Side-chain variants of a minibinder against a Bacteroidales immunity protein 43 domain

A surface that mixes aromatic rings with exposed backbone and charged groups asks a binder to cover nonpolar atoms without stranding polar ones away from water. The site on the Immunity protein 43 domain-containing protein from Bacteroidales posed this problem, with much of its surface formed by loops. All structures and binding outcomes described here were computed, and none was measured.

The target sequence was: MDKQELYIWFYTPARIEEFKLLPLYEDYWLSDKYCPKKQVSILGDWVMYYPPKDGFPTYDTRFKMPEILYLHIKSKVQPSFDWFPQNYNLKIVSESFLNFMISNQLYGRFEATELKVFGKDGKEFIDKKFFVIRICEFDDNKFDFHIENKKRAIGCNKYNYFLYPDMQLKNCNDKQNIFFLDEFCYQDSIILTTDGKDYVMQNFNRPELYNLEDYRFVWNNQYNIEQLPDMVK

The starting binder, 72 residues long, was: GEKRHTPVEVYNAVDHYLKIFRPANRQLFDALKDSGEDSLTLSEVKELFGEVAEDFNGDMKKALDKVLDELS

The two are predicted to dock like this:
Amino acid sequence: MDKQELYIWFYTPARIEEFKLLPLYEDYWLSDKYCPKKQVSILGDWVMYYPPKDGFPTYDTRFKMPEILYLHIKSKVQPSFDWFPQNYNLKIVSESFLNFMISNQLYGRFEATELKVFGKDGKEFIDKKFFVIRICEFDDNKFDFHIENKKRAIGCNKYNYFLYPDMQLKNCNDKQNIFFLDEFCYQDSIILTTDGKDYVMQNFNRPELYNLEDYRFVWNNQYNIEQLPDMVK
Amino acid sequence: GEKRHTPVEVYNAVDHYLKIFRPANRQLFDALKDSGEDSLTLSEVKELFGEVAEDFNGDMKKALDKVLDELS
């Protein structure tokens, strides 16, 4: 009865057509510079910054995020997401999602750069404001992973990447409702409390949510729509 | 005479050709980050990525070949 309920926001490849959060992945690129004709990502050394290794704050100026980043979209479909994992430690987020992070004790624990978005016609998309963020202080130490029950992630045999079916918050009364982890299988996901899940469902566009207890099954079947469990409503 | 690449050059090639293969491409990024190398030859990239890519499906392997061709 006293088991906390946790949820996970994780976009599977199998549902990418259902969500249409961006145009098809190959129809966009992120860059340090305005480059509508290159059709390739042009990102500088700053993307190699990793806070657990390189330290936080970002002391090495080589790793400082640019003041502005550029997202070029080749198709006429415009971005409608509030959160989208881009790369290892990068996320593209809406302004309203950024404010949600701040209200959930993440202020001063991430870095953000304004994102200018350009469509196929070369015109700037201004209807929704976006940022690129990177998490600099992760929430792993707020969880009991219960490592005795860990399960090896499918497709990761050469590296010890694990899923933790019995993962729990150490403090079930934590006021933080949204959690970002450095643990490999959880890096492209967001863990939510019930209050966090309810806020996400009410305020953000088309979240793909699962009970955290189902995440191992979701991970193992992320390319197979017929095998995915039902999303949380 | 082996051509050497910076980590960010390898990063951008992976991002270009394997962008749609999440989270599989993240394993390549993780390996690159964990290597700690300041520069890599094509042979070193092949070795580094070869262990990660054993479980990649055919489409992912074809995309990885394009990365290696770009770096060659």

Helix 1 of the binder lay along target residues V40 to M48, and the following loop reached target Y25 and Y28. Helix 2 faced target Y88, Y161, F184 and W219, helix 3 met the target loop from G155 to Y159, and helix 4 touched target Y223. Each trial was made on the current lead, initially the starting design, and compared with it. Mutations always refer to the binder.

Trial 1 made F21Y in the loop after helix 1, where the phenylalanine only grazed target Y223. The variant ranked about the same and was not kept. Tyrosine made equally little contact, so its hydroxyl apparently had little to offer. Elsewhere, binder E54 lost its salt bridge with target K158.

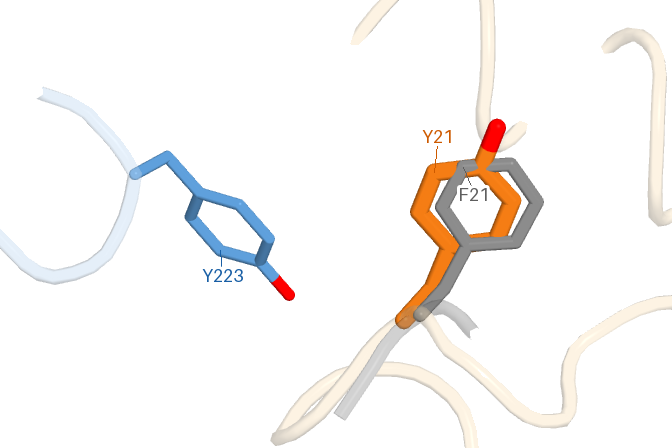
F21Y beside target Y223, with the old side chain in gray, the new one in orange and the target in blue. Here and below, any dashes link polar atoms that lie close in one sampled model; a bond that most other predictions lack is treated as absent in the text.

Trial 2 combined I20T and L48Y. The loop isoleucine had rested against target Y25, while the helix 3 leucine scarcely reached target Y159. This pair ranked worse. T20 still met Y25, and Y48 packed against target K158 and Y159, hydrogen bonding to the latter. However, binder V52 lost Y159 and binder E54 lost its salt bridge. The larger tyrosine may have displaced its neighbours, or threonine may have suited the aromatic ring less well.

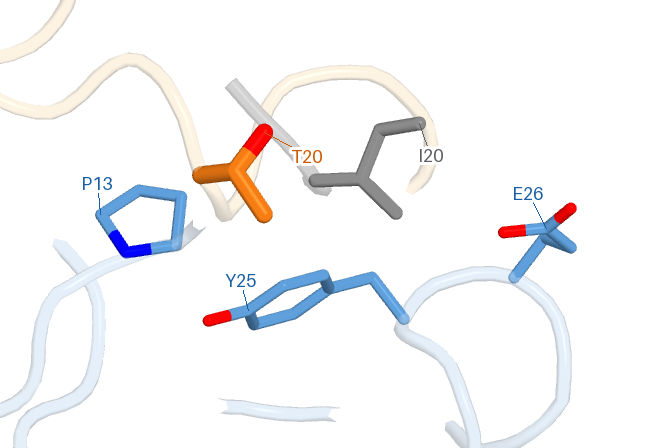
I20T with target P13, Y25 and E26.

Trial 3 lengthened an acidic side chain in helix 2 with D30E. The aspartate had hydrogen bonded to target Y88 and Y161 and touched F184. The ranking was essentially unchanged, and the current lead stayed. Glutamate kept the F184 contact but gave up the hydrogen bonds, suggesting that they contributed little net benefit.

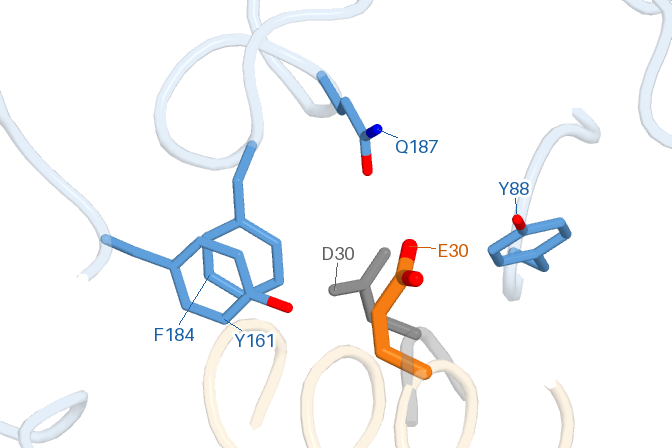
D30E among target Y88, Y161, F184 and Q187.

Trial 4 introduced I20P, replacing the loop isoleucine that lay against target Y25. The variant ranked better and became the current lead. Proline retained the Y25 contact, while binder M60 lost its contact with target Y223, so the contacts did not explain the gain. Because proline restricts the backbone, it may have favored a suitable loop shape in this sequence.

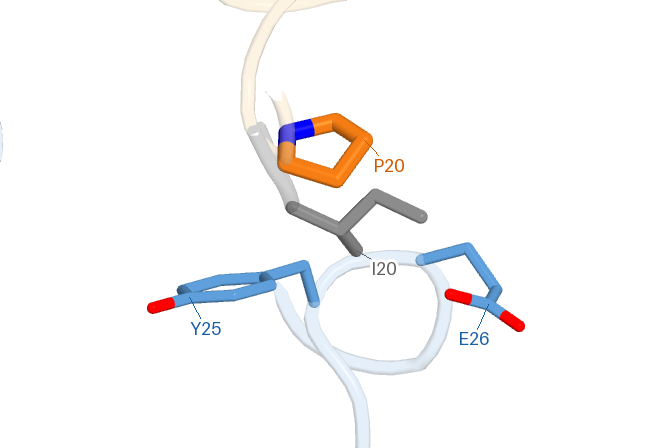
I20P next to target Y25 and E26.

Trial 5 tested Q27M in helix 2. In the current lead, the glutamine hydrogen bonded to the backbone of target G155 and lay against C156, Y161 and F184. The mutant was expected to be a stronger binder, and M27 was carried forward with P20. Methionine kept the same packing partners without the hydrogen bond, and a flexible nonpolar chain probably suited this largely aromatic patch better than an amide. Among other shifts, binder F21 gained contact with target Y223, and binder D30 lost its hydrogen bond to target Y161.

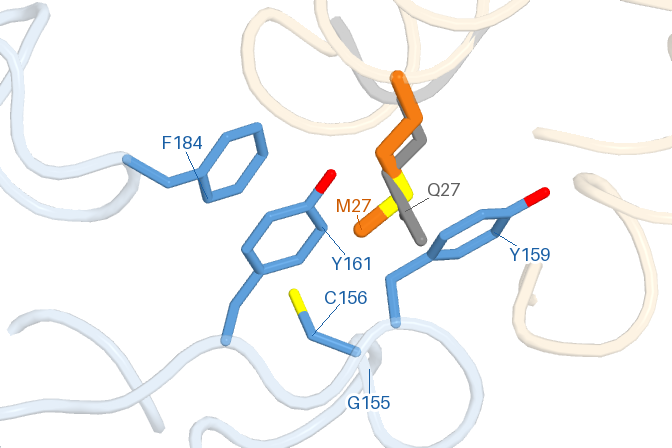
Q27M with target G155, C156, Y159, Y161 and F184.

Trial 6 paired T6S, at a loop position without steady target contact, with P23V, where the helix 2 proline sat against target F184 and W219. It ranked worse than the current lead. S6 likewise found no steady partner. V23 kept W219, but both it and binder M27 lost F184. Poorer coverage of that ring was a plausible cause, although neither mutation was tested alone.

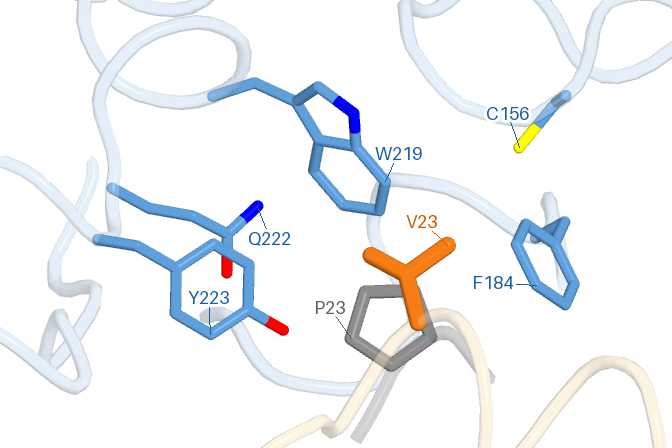
P23V near target C156, F184, W219, Q222 and Y223.

Trial 7 changed helix 3 with V52I and D55A. The valine had touched target Y159, and the aspartate had lain along target G155 to N157, hydrogen bonding to the backbone of N157 and K158. A weaker binder was predicted. I52 still met Y159, but A55 only brushed G155. A methyl group cannot accept hydrogen bonds as a carboxylate does, which may explain the decline, though V52I could also have contributed.

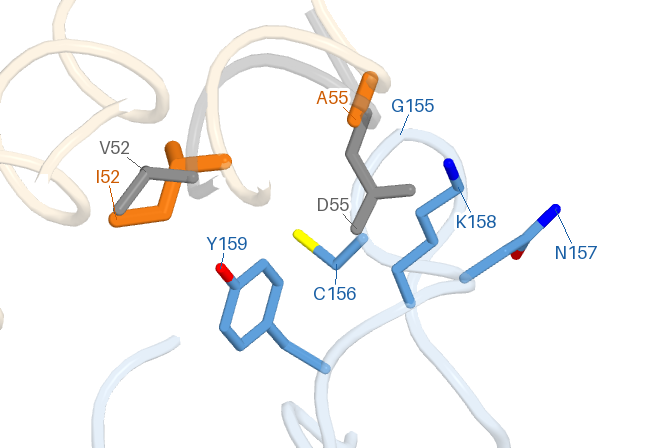
D55A and V52I along the target loop from G155 to Y159.

Trial 8 combined D34Y with V52I. The helix 2 aspartate had formed a salt bridge with target K53, and the valine had contacted target Y159. The combination ranked worse. Y34 exchanged the salt bridge for packing and a hydrogen bond with target Y50, while I52 kept Y159. The lost charge pair may have mattered, but V52I was common to this trial and the previous one, so the cause remained unresolved.

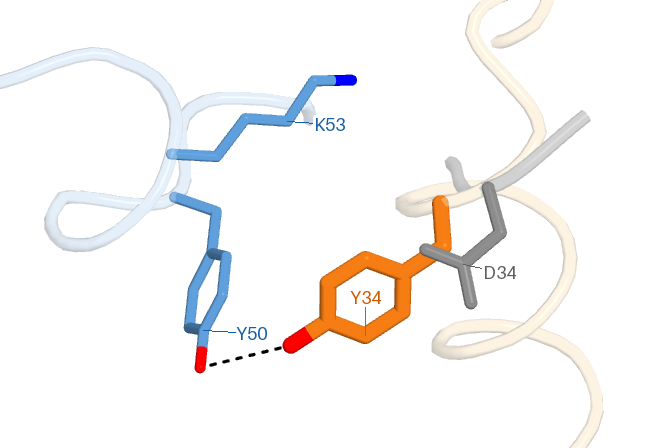
D34Y with target Y50 and K53.

Trial 9 made H16V in helix 1, where the histidine leaned on target V40. It ranked about level with the current lead and was not adopted. Valine preserved that contact, suggesting that the imidazole was not specifically needed. Binder F21 and M60 both lost contact with target Y223 at no evident cost.

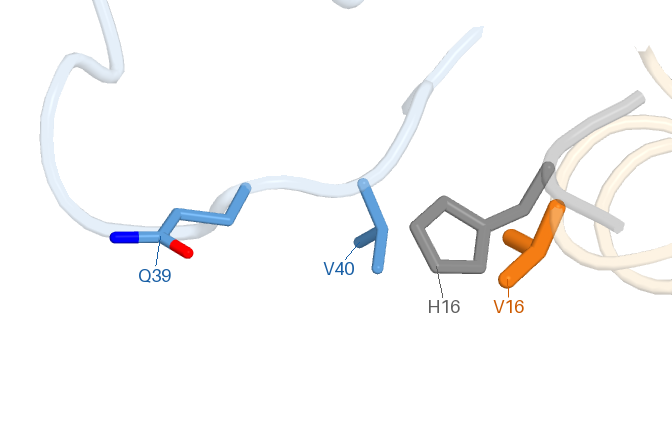
H16V beside target Q39 and V40.

Trial 10 brought together Y11I and E54P. The helix 1 tyrosine had packed against target N87 and Y88, with a backbone hydrogen bond to Y88, while the helix 3 glutamate only skimmed target K158. The ranking hardly moved, and neither mutation was kept. I11 retained the Y88 interactions, and P54 had no steady target contact. Neither original side chain appeared essential, although opposing effects could have cancelled.

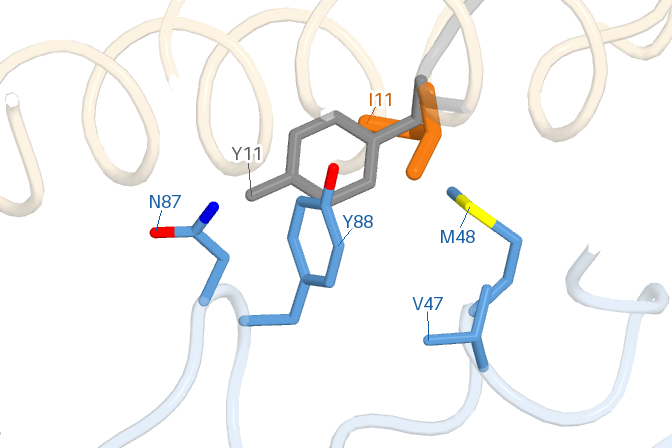
Y11I among target V47, M48, N87 and Y88.

Trial 11 tested P23V with D55E. The proline had covered target F184 and W219, and the aspartate had held the target loop from G155 to K158. This variant was expected to be a weaker binder. Both replacements kept those partners, including the backbone hydrogen bonds, so their direct contacts offered no explanation. Binder R22 did lose a salt bridge with target D188, perhaps reflecting a less comfortable overall fit.

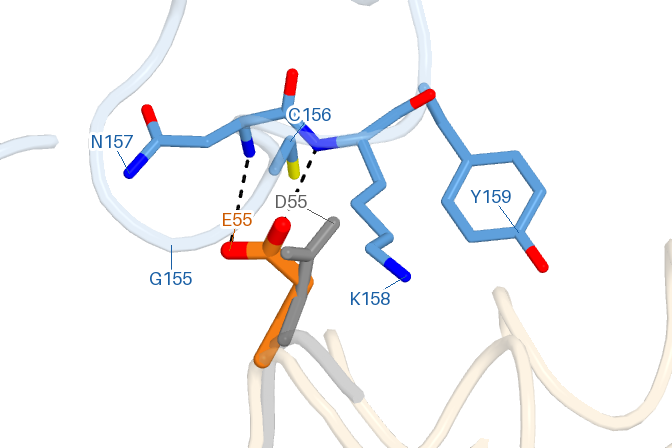
D55E against target G155, C156, N157, K158 and Y159.

Trial 12 combined Y11F with the reversion P20I. The tyrosine had contacted target N87 and Y88, and the proline target Y25. The result ranked about the same, leaving the current lead in place. F11 lay against target V47, M48 and N87, and I20 still met Y25. Since proline had helped in trial 4, either Y11F offset its removal or its advantage depended on the surrounding sequence.

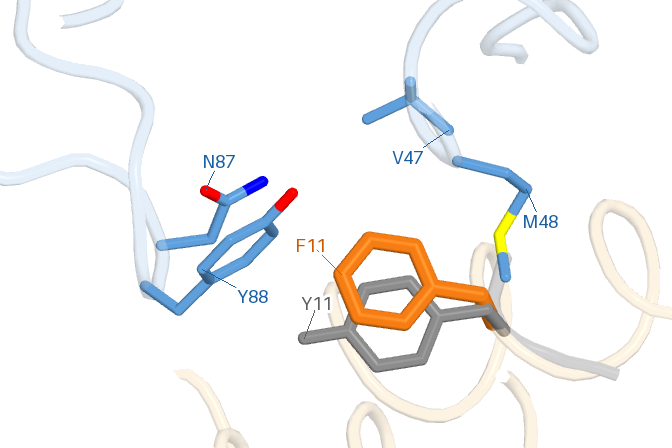
Y11F with target V47, M48, N87 and Y88.

Trial 13 made R26N in helix 2. The arginine had hydrogen bonded to target Y50 and Q187 and packed against Y50 and F184. Predicted binding was about unchanged, so the current lead kept arginine. Asparagine still touched F184 and hydrogen bonded to target D188 and the backbone of Y88. A short neutral amide thus seemed able to substitute for the long charged side chain.

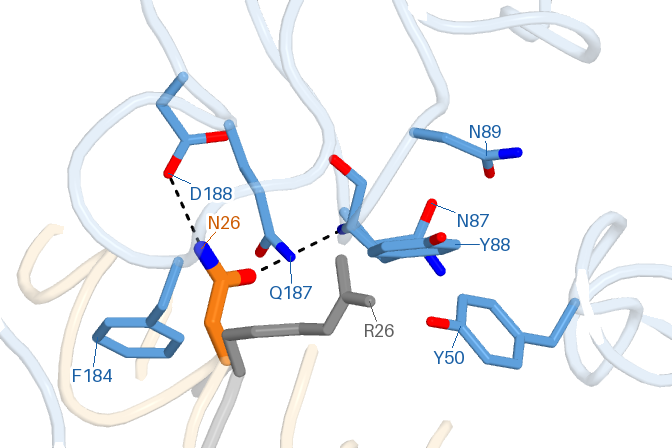
R26N amid target Y50, Y88, F184, Q187 and D188.

Trial 14 replaced the same arginine, with its contacts to target Y50, F184 and Q187, through R26I. The mutant ranked worse. Isoleucine kept only the F184 contact, and binder P20 lost its packing against target Y25. Compared with asparagine, this suggested that position 26 needed hydrogen bonding groups to satisfy its polar neighbours.

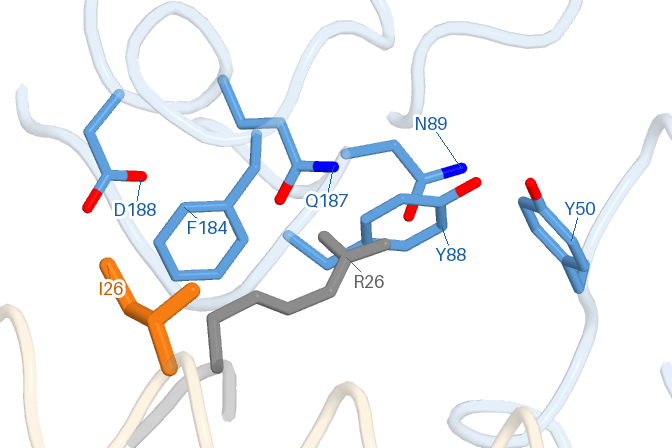
R26I with target Y50, Y88, N89, F184, Q187 and D188.

Trial 15 paired Y11D with K19R. The tyrosine had lain against target N87 and Y88, and the loop lysine had packed against target Y25 and Y28 while hydrogen bonding to their backbones. The pair was expected to bind more weakly. D11 hydrogen bonded to N87 and Y88, and R19 kept the lysine's contacts while adding a hydrogen bond to target S41. Binder D34 lost its salt bridge with target K53. Taking a carboxylate out of water at position 11 may have cost more than the new bonds returned, but the mutations were not separated.

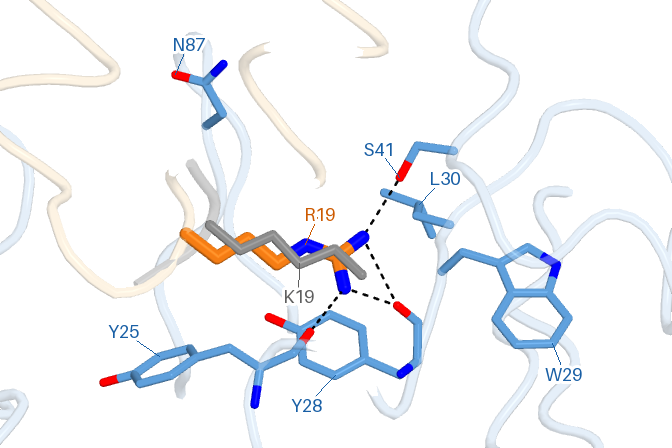
K19R near target Y25, Y28, W29, L30, S41 and N87.

Trial 16 combined R26N and D30I. The arginine had engaged target Y50, F184 and Q187, while the aspartate now made only glancing contact with target Y161 and F184. The variant ranked better and became the current lead. N26 touched F184 and hydrogen bonded to target Q187, D188 and the Y88 backbone. I30 packed against Y50 and F184, and binder K33 gained contact with target M48 and Y50. Because R26N alone had changed little, the gain pointed to D30I, at least alongside N26. A nonpolar side chain probably suited these rings better than a poorly engaged carboxylate.

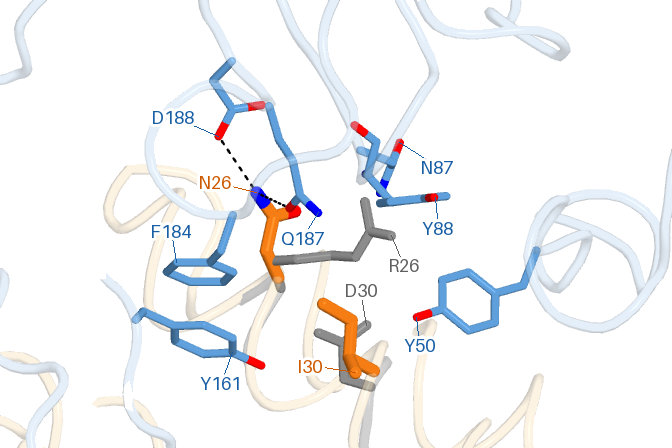
R26N and D30I with target Y50, Y88, Y161, F184, Q187 and D188.

The best design overall came from trial 16 and carried I20P, R26N, Q27M and D30I. It ranked far better than the start, and its interface was predicted with confidence.

Its sequence was: GEKRHTPVEVYNAVDHYLKPFRPANNMLFIALKDSGEDSLTLSEVKELFGEVAEDFNGDMKKALDKVLDELS

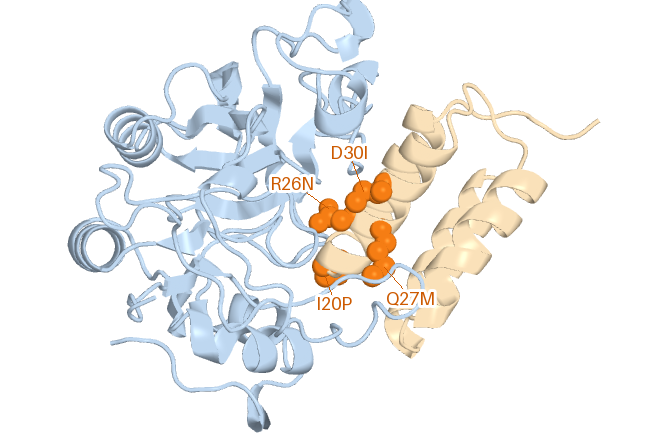
The final complex, with the target in pale blue, the binder in pale orange and the side chains that differ from the start as orange spheres.

The predictions favored a helix 2 that covered target F184 and its neighbours with nonpolar side chains: binder P23 toward W219, M27 toward C156 and Y161, and I30 toward Y50. Within that face, position 26 did best with a hydrogen bonding residue, asparagine or arginine, near target Q187 and D188. On the flanks, the favored design used P20 against target Y25 and D55 against the backbone of target N157 and K158. Binder D15, K19 and R22 supplied further polar contacts, and F29 further aromatic packing, although their individual contributions were not isolated. Position 16 accepted valine, position 21 accepted tyrosine, and variants with a nonpolar residue at position 11 held their rank.

The predictions disfavored isoleucine at position 26. On the less certain evidence of paired mutations, they also argued against replacing P23 or D55, enlarging V52, placing an acid at position 11 or threonine at 20, and introducing tyrosine at 34 or 48. Extra hydrogen bonds did not ensure a better rank. The favored pattern was nonpolar coverage of the target's aromatic patch, with polar side chains retained where backbone and charged groups needed partners.